The target is the copper resistance protein NlpE from Gammaproteobacteria: MNKKPLIALMSVVALAACQDQKVESPQPAEQPVMADSAHSARTALDWNGIYKGSVPCSDCAGTNLLLELKMDGQYSLGRSYMDKMSAMVMEEGEFTWNDAGNAVQVGEYRFFVAENQLFLVASDEQRLVDDDGEPYTLSKDMM

The starting binder was an antibody Fv: VH: EVQLQQSGPELEKPGASVKISCKASGYTFISFRINWVKQSNGKSLEWIGNIFPGLGRISYNQKFKGRATLTVDKSSSTAYMQLKSLTSEDSAVYYCARNRHGIPAFTYWGQGTTLTVSS VL: DIQMTQSPASLSASVGETVTITCRASKNIENNLAWYQQKQGKSPQLLVYNANNLAEGVPSRFSGSGSGTQFSLKINSLQPEDFGSYYCQHYYDESLTFGGGTKLEIK

Structure prediction before any mutation:
């Protein structure tokens, strides 16, 4: 029983438009911080690969995921449960993109696709976060 | 601060249905499962089920499948537990509860809702 | 479902004594066990998770031990505020079964 949880969450690009509060003629943000609406993650990012991280678990401390997204639309998903000695359970299947090409459905999970990261999201694509406000993140295994 | 505020006491007749609420505050509602627990006679604890609002996943204790229905209203950060076809054996205190990520047991509990089923 | 057999069902002890409450699982649950305290008229409160980890704010006179099928909660130097009911619960699978409870009465 071992544990070293931690993939330190590195650098989330904050898409922040700082709106002036009620001051004189506040200017709305004239440009988005990131203008990626013309390109989808599917077409613009190297999204294929192996990702690792943890997500919530109903009967354990968390579920460790080892997820491979393949270029042909197939996935391989390994689950191991924190604080349990059971072997990793493997699942394979087809993932699908949302219409915008920036999120994937992988079995029961939905992930927003960012550069070298996947963020667990709700079915309406709101980001899911822990009690510290940190998103449940899978980080790409860079080999 | 995480808080789970439950609806008030319920009095029902056999054969009726009841819906108990659990309003969450102090955290991101969609990001955590809400569990429901029954306590009979101030003693026996039974897990009823849980719902993960963000993923829409619901799990039930086999004893309560078909009689208990778990739902959420994301806009009000409120979870609901409905019991149908009530009998006197459903008279109990019902709790909602939540774990912290990384701690599998229930760290946060509602104050409980007393249900009395009598003819 | 995994059955959790808790003993004793009730226990009387004096302030300052050390008591031990046990819980047995019907199958190997590894360390997937929690202990809760419930004072009269209140909700349960988490004391121990993963068999031997104290929850935040729990006094060090409480300790959990065991693995597999046999588990214990020990309360050293019993205080008046420790009376109430104690429950074990497993989370080895989604059955999440509780023990039958132990009522601790202070003499």
């Amino acid at each position: 029983m071992n544990k070293k949880p931690l993939i330190a969450l590195m650098s989330v690009v904050a898409l922040a438009a700082c709106q002036d509060q009620k001051v004189e003629s506040p200017q709305p943000a004239e440009q988005p911080v990131m203008a990626d609406s013309a390109h989808s993650a599917r077409t613009a990012l190297d999204w294929n690969g192996i990702y690792k991280g943890s997500v919530p678990c109903s009967d354990c401390a968390g579920t460790n995921l080892l997820l491979e997204l393949k270029m042909d639309g197939q996935y391989s998903l390994g689950r191991s449960y924190m604080d349990k000695m059971s072997a990793m359970v493997m699942e394979e299947g087809e993932f699908t993109w949302n219409d915008a090409g920036n999120a994937v459905q992988v079995g029961e999970y939905r992930f927003f696709v960012a550069e070298n990261q996947l963020f667990l999201v709700a079915s309406d694509e709101q980001r899911l976060v822990d009690d510290d406000g940190e998103p449940y993140t899978l980080s790409k295994d860079m080999m | 601060e995480v808080q789970l505020q439950q609806s008030g006491p319920e009095l029902e007749k056999p054969g009726a249905s009841v819906k108990i609420s659990c309003k969450a505050s102090g955290y991101t509602f969609i990001s955590f499962r809400i569990n429901w627990v029954k306590q009979s006679n101030g003693k026996s604890l039974e897990w009823i089920g849980n719902i993960f609002p963000g993923l829409g996943r619901i799990s039930y204790n086999q004893k309560f499948k078909g009689r208990a229905t778990l739902t959420v209203d994301k806009s009000s950060s409120t979870a609901y537990m409905q019991l149908k076809s009530l009998t006197s054996e459903d008279s109990a205190v019902y709790y909602c509860a939540r774990n912290r990520h990384g701690i599998p047991a229930f760290t946060y509990w509602g104050q409980g809702t007393t249900l009395t089923v009598s003819s | 479902d995994i059955q959790m057999t808790q003993s004793p069902a009730s226990l009387s002890a004096s302030v300052g004594e050390t008591v031990t409450i046990t819980c047995r699982a019907s199958k190997n649950i590894e360390n997937n066990l929690a202990w809760y305290q419930q004072k009269q008229g209140k909700s349960p409160q988490l004391l121990v998770y993963n068999a031997n980890n104290l929850a935040e704010g729990v006094p060090s006179r409480f300790s959990g031990s065991g693995s597999g099928t046999q588990f214990s909660l020990k309360i050293n130097s019993l205080q008046p505020e420790d009376f109430g009911s104690y429950y074990c619960q497993h989370y080895y699978d989604e059955s999440l079964t509780f023990g039958g409870g132990t009522k601790l009465e202070i003499k």

The site consisted mostly of loops. Heavy CDR-H1 lay along target Q126 to D131, while CDR-H2 reached target E108 and S123. Both chains met target P56 to A61, and the light chain held target D83 to M85.

Residues are numbered sequentially along each chain, and the parent sequence means the best design so far. All structures and outcomes here were predicted computationally, with no experimental check.

## Variant 1

Heavy G54Q, heavy R57P and light N31F together underperformed in silico. Heavy G54 had made a backbone hydrogen bond with target S123, and heavy R57 a salt bridge with target E108; light N31 only grazed target D83. Proline cannot form that bridge, and glutamine may have strained the loop, but without a reliable pose the cause remained uncertain. The parent sequence stayed.

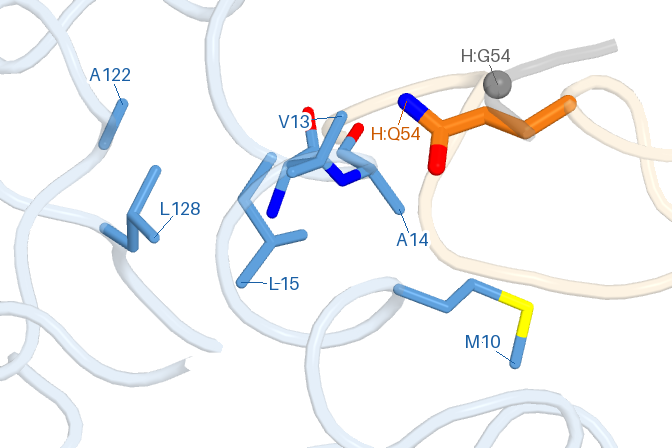
Heavy G54Q with target residues including A122 and L128, showing the old side chain in gray, the new in orange and the target in blue. Here and below, any dashes link polar atoms that lie close in one sampled model; the text counts only contacts that most of the models share.

## Variant 2

Heavy F32W with heavy R33D gave a poorer predicted binder and was dropped. Heavy F32 had rested on target D130 and D131, and heavy R33 on target S58. No dependable complex emerged. Tryptophan may have been too large, or aspartate unwelcome near target D59.

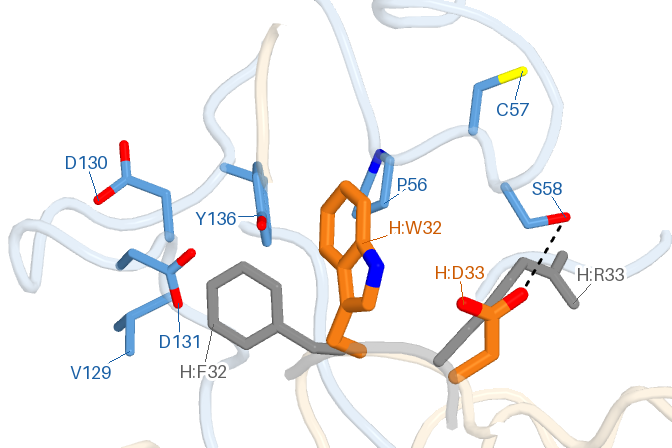
Heavy R33D and F32W with target P56 to S58 and V129 to D131.

## Variant 3

The predicted effect of heavy S31Y and heavy G102E was strongly negative, so neither was kept. Heavy S31 had nestled against target L128 and V129, hydrogen bonding to the V129 backbone, while heavy G102 paired its backbone with that of target A61. Such close approaches may leave little room for larger side chains, although the variant's placement was uncertain.

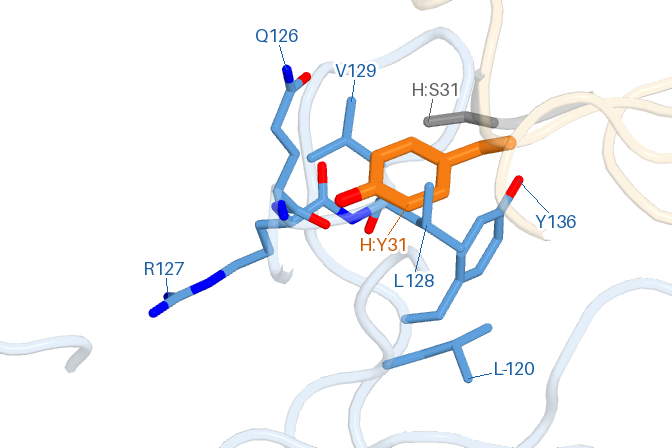
Heavy S31Y, overlaid on the parent pose, with target L128, V129 and Y136.

## Variant 4

Heavy S31G, N50E and R100H were predicted to be very damaging together and were discarded. Glycine removed the hydroxyl of heavy S31. Heavy N50 and R100 had only brushed target S58 and D131, respectively, but both mutations shifted charge in the negative direction beside acidic loops. With no trustworthy pose, these explanations were tentative.

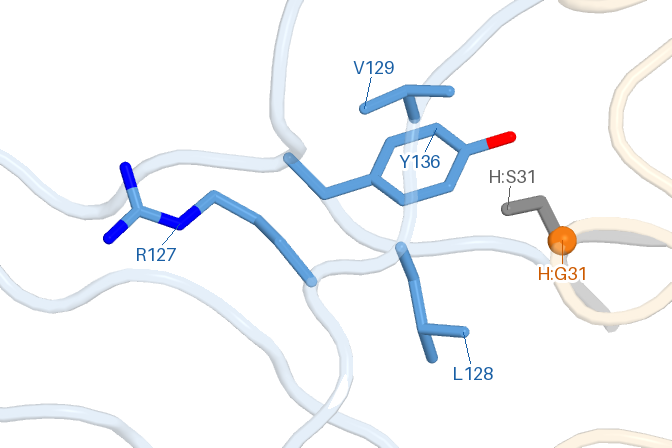
Heavy S31G, overlaid on the parent pose, with target L128, V129 and Y136.

## Variant 5

Heavy F32K plus heavy P104Y underperformed badly in silico, leaving the parent sequence in place. Lysine might seem suited to target D130 and D131, but it replaced a ring that lay against them. Tyrosine replaced a compact, rigid proline resting on target C60 and A61. The variant could not be placed reliably, and either loss may have mattered.

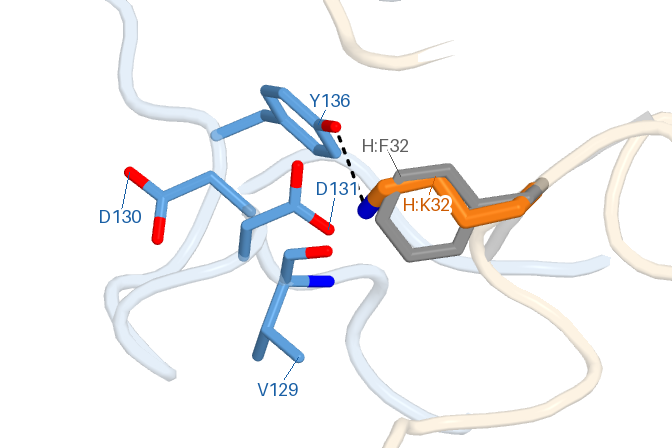
Heavy F32K with target V129, D130, D131 and Y136.

## Variant 6

Heavy F32H and light N50R made a far better predicted binder, which became the parent sequence. Histidine kept a ring against target D130 and added a hydrogen bond to the target V129 backbone. Light R50 turned a hydrogen bond with target D83 into a salt bridge, with added packing. Elsewhere, heavy R100 gained a salt bridge to target D132, and heavy R33 a hydrogen bond to the target P56 backbone. Both mutations plausibly suited this acidic surface, but their contributions were not separated.

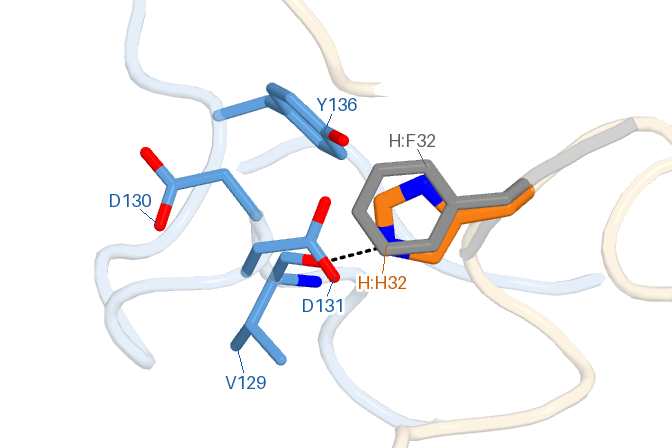
Heavy F32H with target V129, D130, D131 and Y136.

## Variant 7

For heavy I30S with light E94Y, the predicted effect was strongly negative. Serine scarcely reached target Q126 and L128, which isoleucine had covered. Light Y94 still lay against target D59 but lost the hydrogen bonds of E94 to target S58 and D59. New backbone contacts made by heavy R33 apparently did not compensate, and the variant was set aside.

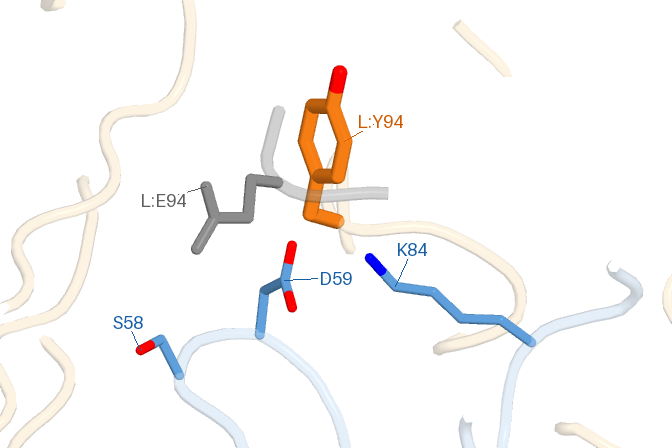
Light E94Y with target S58, D59 and K84.

## Variant 8

Heavy H101T with heavy A105G outperformed the parent sequence in silico and replaced it. Heavy H101 had leaned on target V55 and Y136. Threonine instead sat against target D130 and D131, hydrogen bonding to both the side chain and backbone of D131. This may have outweighed the lost bonds, including heavy R100 to target D132 and heavy G102 to target A61. Heavy position 105 had no lasting target contact in either form, though glycine could have helped the loop adjust.

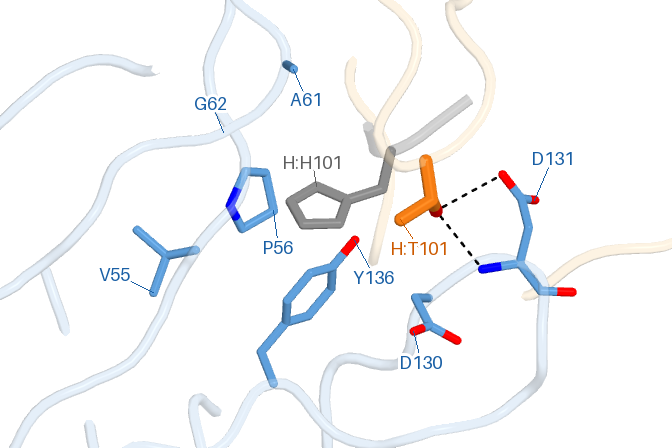
Heavy H101T with target V55, D130, D131 and Y136.

## Variant 9

Heavy S31P and light Y91N were predicted to be severely damaging and were not retained. Proline lacks serine's hydroxyl and constrains the backbone, which probably suited target V129 poorly. Asparagine removed the light Y91 ring that had covered target D59. No reliable pose was available to distinguish these effects.

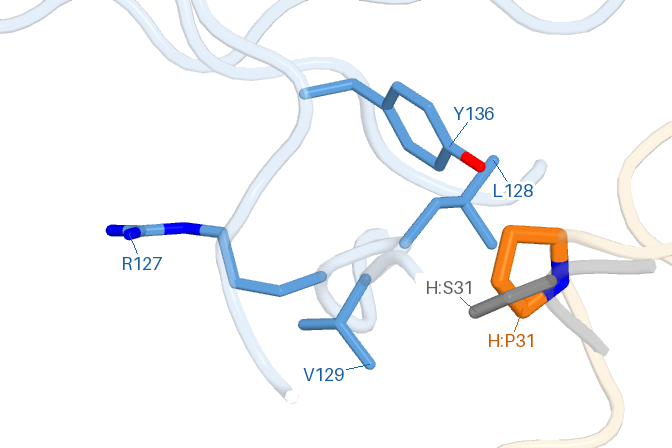
Heavy S31P, overlaid on the parent pose, with target L128, V129 and Y136.

## Variant 10

Heavy I30V with heavy S31G yielded a poorer predicted binder, so the parent sequence stood. Valine preserved packing on target Q126 and L128. Glycine made a backbone hydrogen bond to target Y136 but gave up serine's packing and its bond to target V129. Heavy G54 also lost its bond to target S123. The contacts pointed more toward the glycine, without isolating it.

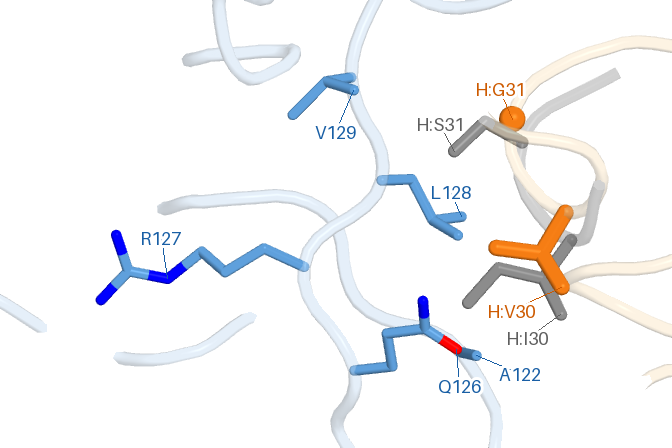
Heavy S31G and I30V with target Q126, L128 and V129.

## Variant 11

The combination of heavy T28S, R33Y and I103V was predicted to be advantageous and became the parent sequence. Where heavy R33 had packed only on target S58, tyrosine spread across target P56, C57 and S58. A flat ring against this proline-containing loop was the likeliest source of the gain. Heavy S28 loosened the contact with target V129, heavy V103 just reached target A61, and heavy L55 left target L128.

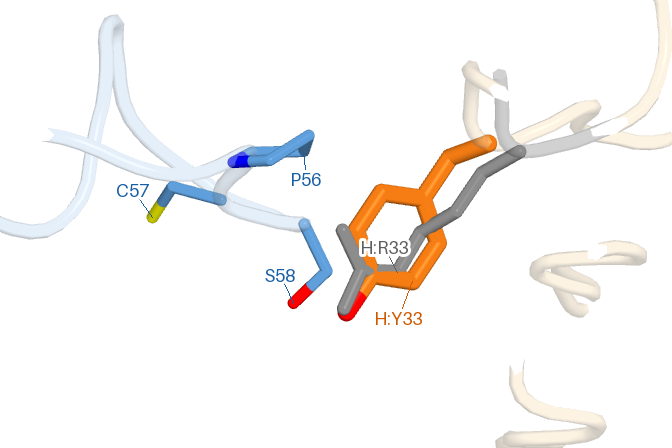
Heavy R33Y with target P56, C57 and S58.

## Variant 12

Heavy T101N and light N32F underperformed in silico and were dropped. Heavy N101 kept the backbone-mediated bonds with target D131 but traded the bond to its side chain for one to target Y136. Light F32 packed along target D83 to M85, yet could not replace asparagine's hydrogen bonds to D83 and K84. Light E30 and Y92 also lost their bonds to that loop, suggesting a disturbed polar network.

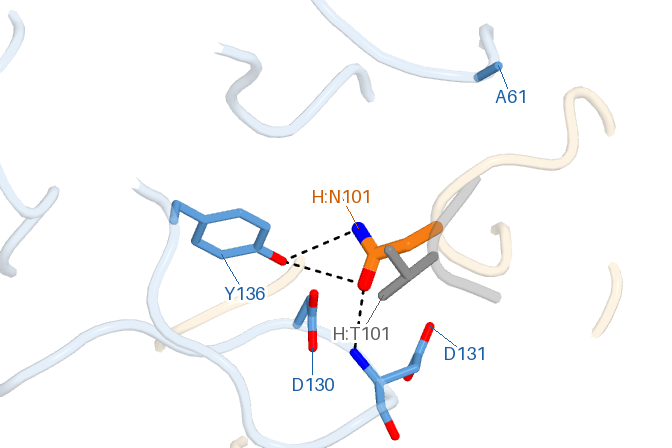
Heavy T101N with target D130, D131 and Y136.

## Variant 13

Heavy H32F with light D93L was predicted to be tolerated, with no clear change, and the parent sequence remained. Phenylalanine lost the hydrogen bond to target V129 but packed on both target D130 and D131. Light position 93 stayed peripheral, near target D59. Either ring therefore seemed acceptable at heavy 32, hinting that light N50R mattered more in variant 6.

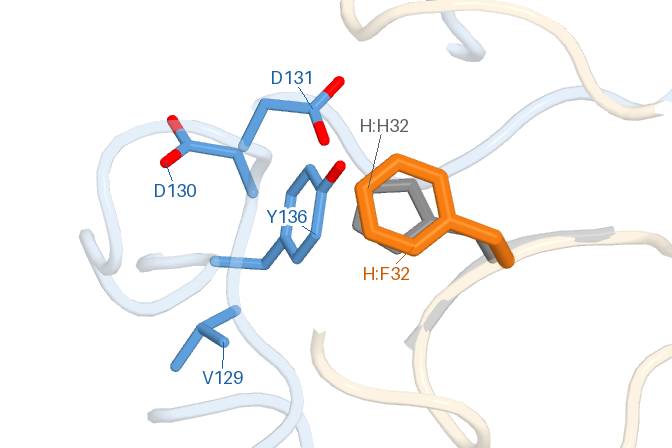
Heavy H32F with target V129, D130, D131 and Y136.

## Variant 14

Heavy S31K, heavy G54A and light D93I produced a much poorer predicted binder, which was discarded. The complex could not be modelled with confidence. Light D93 had hardly contacted the target, so suspicion fell on the heavy chain: lysine replaced the small serine at target V129, and alanine may have hindered the backbone approach to target S123.

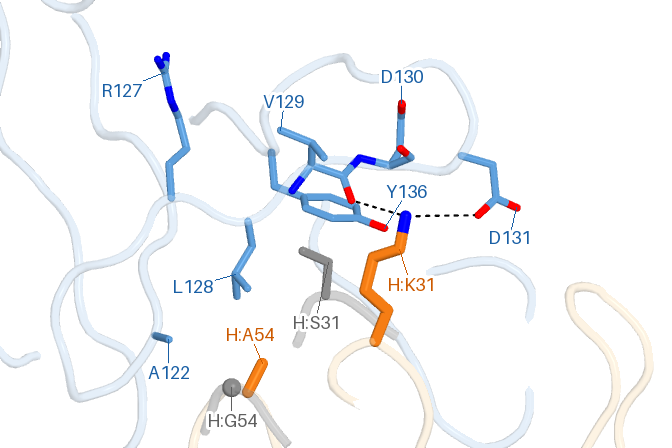
Heavy S31K and G54A with target A122, L128, V129 and Y136.

## Variant 15

With heavy R57S and light N32W, the predicted effect was strongly negative, and the parent sequence was kept. At heavy 57, a hydrogen bond to target S58 gave way to one with target E108. Light W32 lay against target K84 without asparagine's hydrogen bonds, and light E30 and Y92 again lost their bonds to target M85 and K84. The echo of variant 12 suggested that aromatic bulk at light 32 disrupted this network.

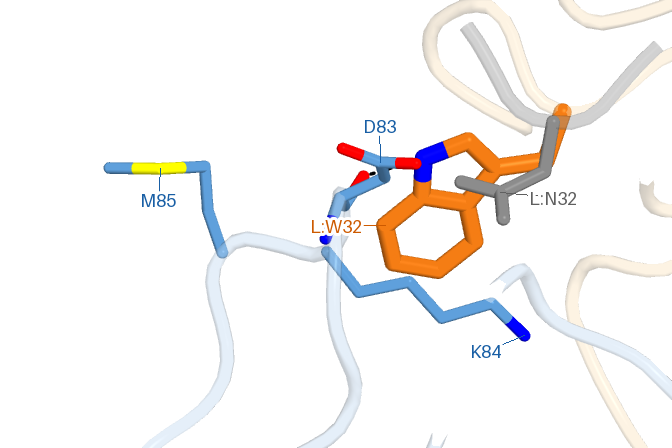
Light N32W with target D83, K84 and M85.

## The final design

Variant 11 was the best overall and a far better predicted binder than the start. It carried heavy T28S, F32H, R33Y, H101T, I103V and A105G, plus light N50R.

Its sequence was: VH: EVQLQQSGPELEKPGASVKISCKASGYSFISHYINWVKQSNGKSLEWIGNIFPGLGRISYNQKFKGRATLTVDKSSSTAYMQLKSLTSEDSAVYYCARNRTGVPGFTYWGQGTTLTVSS VL: DIQMTQSPASLSASVGETVTITCRASKNIENNLAWYQQKQGKSPQLLVYRANNLAEGVPSRFSGSGSGTQFSLKINSLQPEDFGSYYCQHYYDESLTFGGGTKLEIK

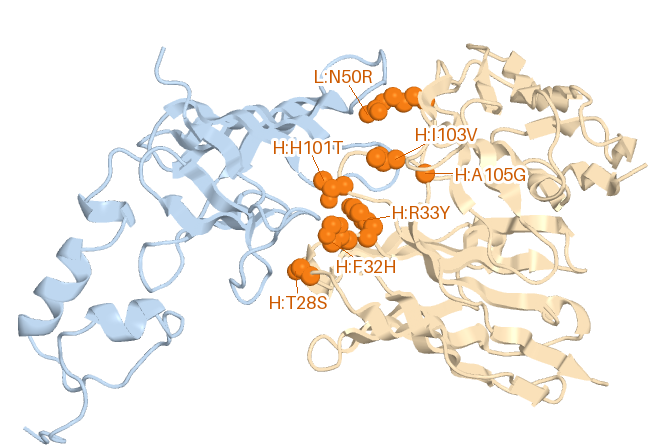
The final complex, with the target in pale blue, the binder in pale orange and side chains differing from the start as orange spheres.

## What the predictions favored

Since mutations came in groups, preferences at single positions remain inferences. Along target Q126 to D131, the predictions favored a branched hydrophobic residue at heavy 30, serine at heavy 31, and histidine or phenylalanine at heavy 32. Target D131 was held by the hydroxyl-bearing heavy T101 and a salt bridge from heavy R98. Beside target S123, they favored keeping heavy G54.

At target P56 to A61, they favored packing from heavy Y33, F52 and P104 and light Y91, with hydrogen bonds from light E94 and heavy R57. At target D83 to M85, they favored a positive charge at light 50 and the small, polar light N32, supported by light E30 and Y92.

The changes to avoid, by these predictions, were replacing heavy S31 or G54, adding negative charge beside the acidic loops, and exchanging the hydrogen bonds of light N32 or E94 for aromatic bulk.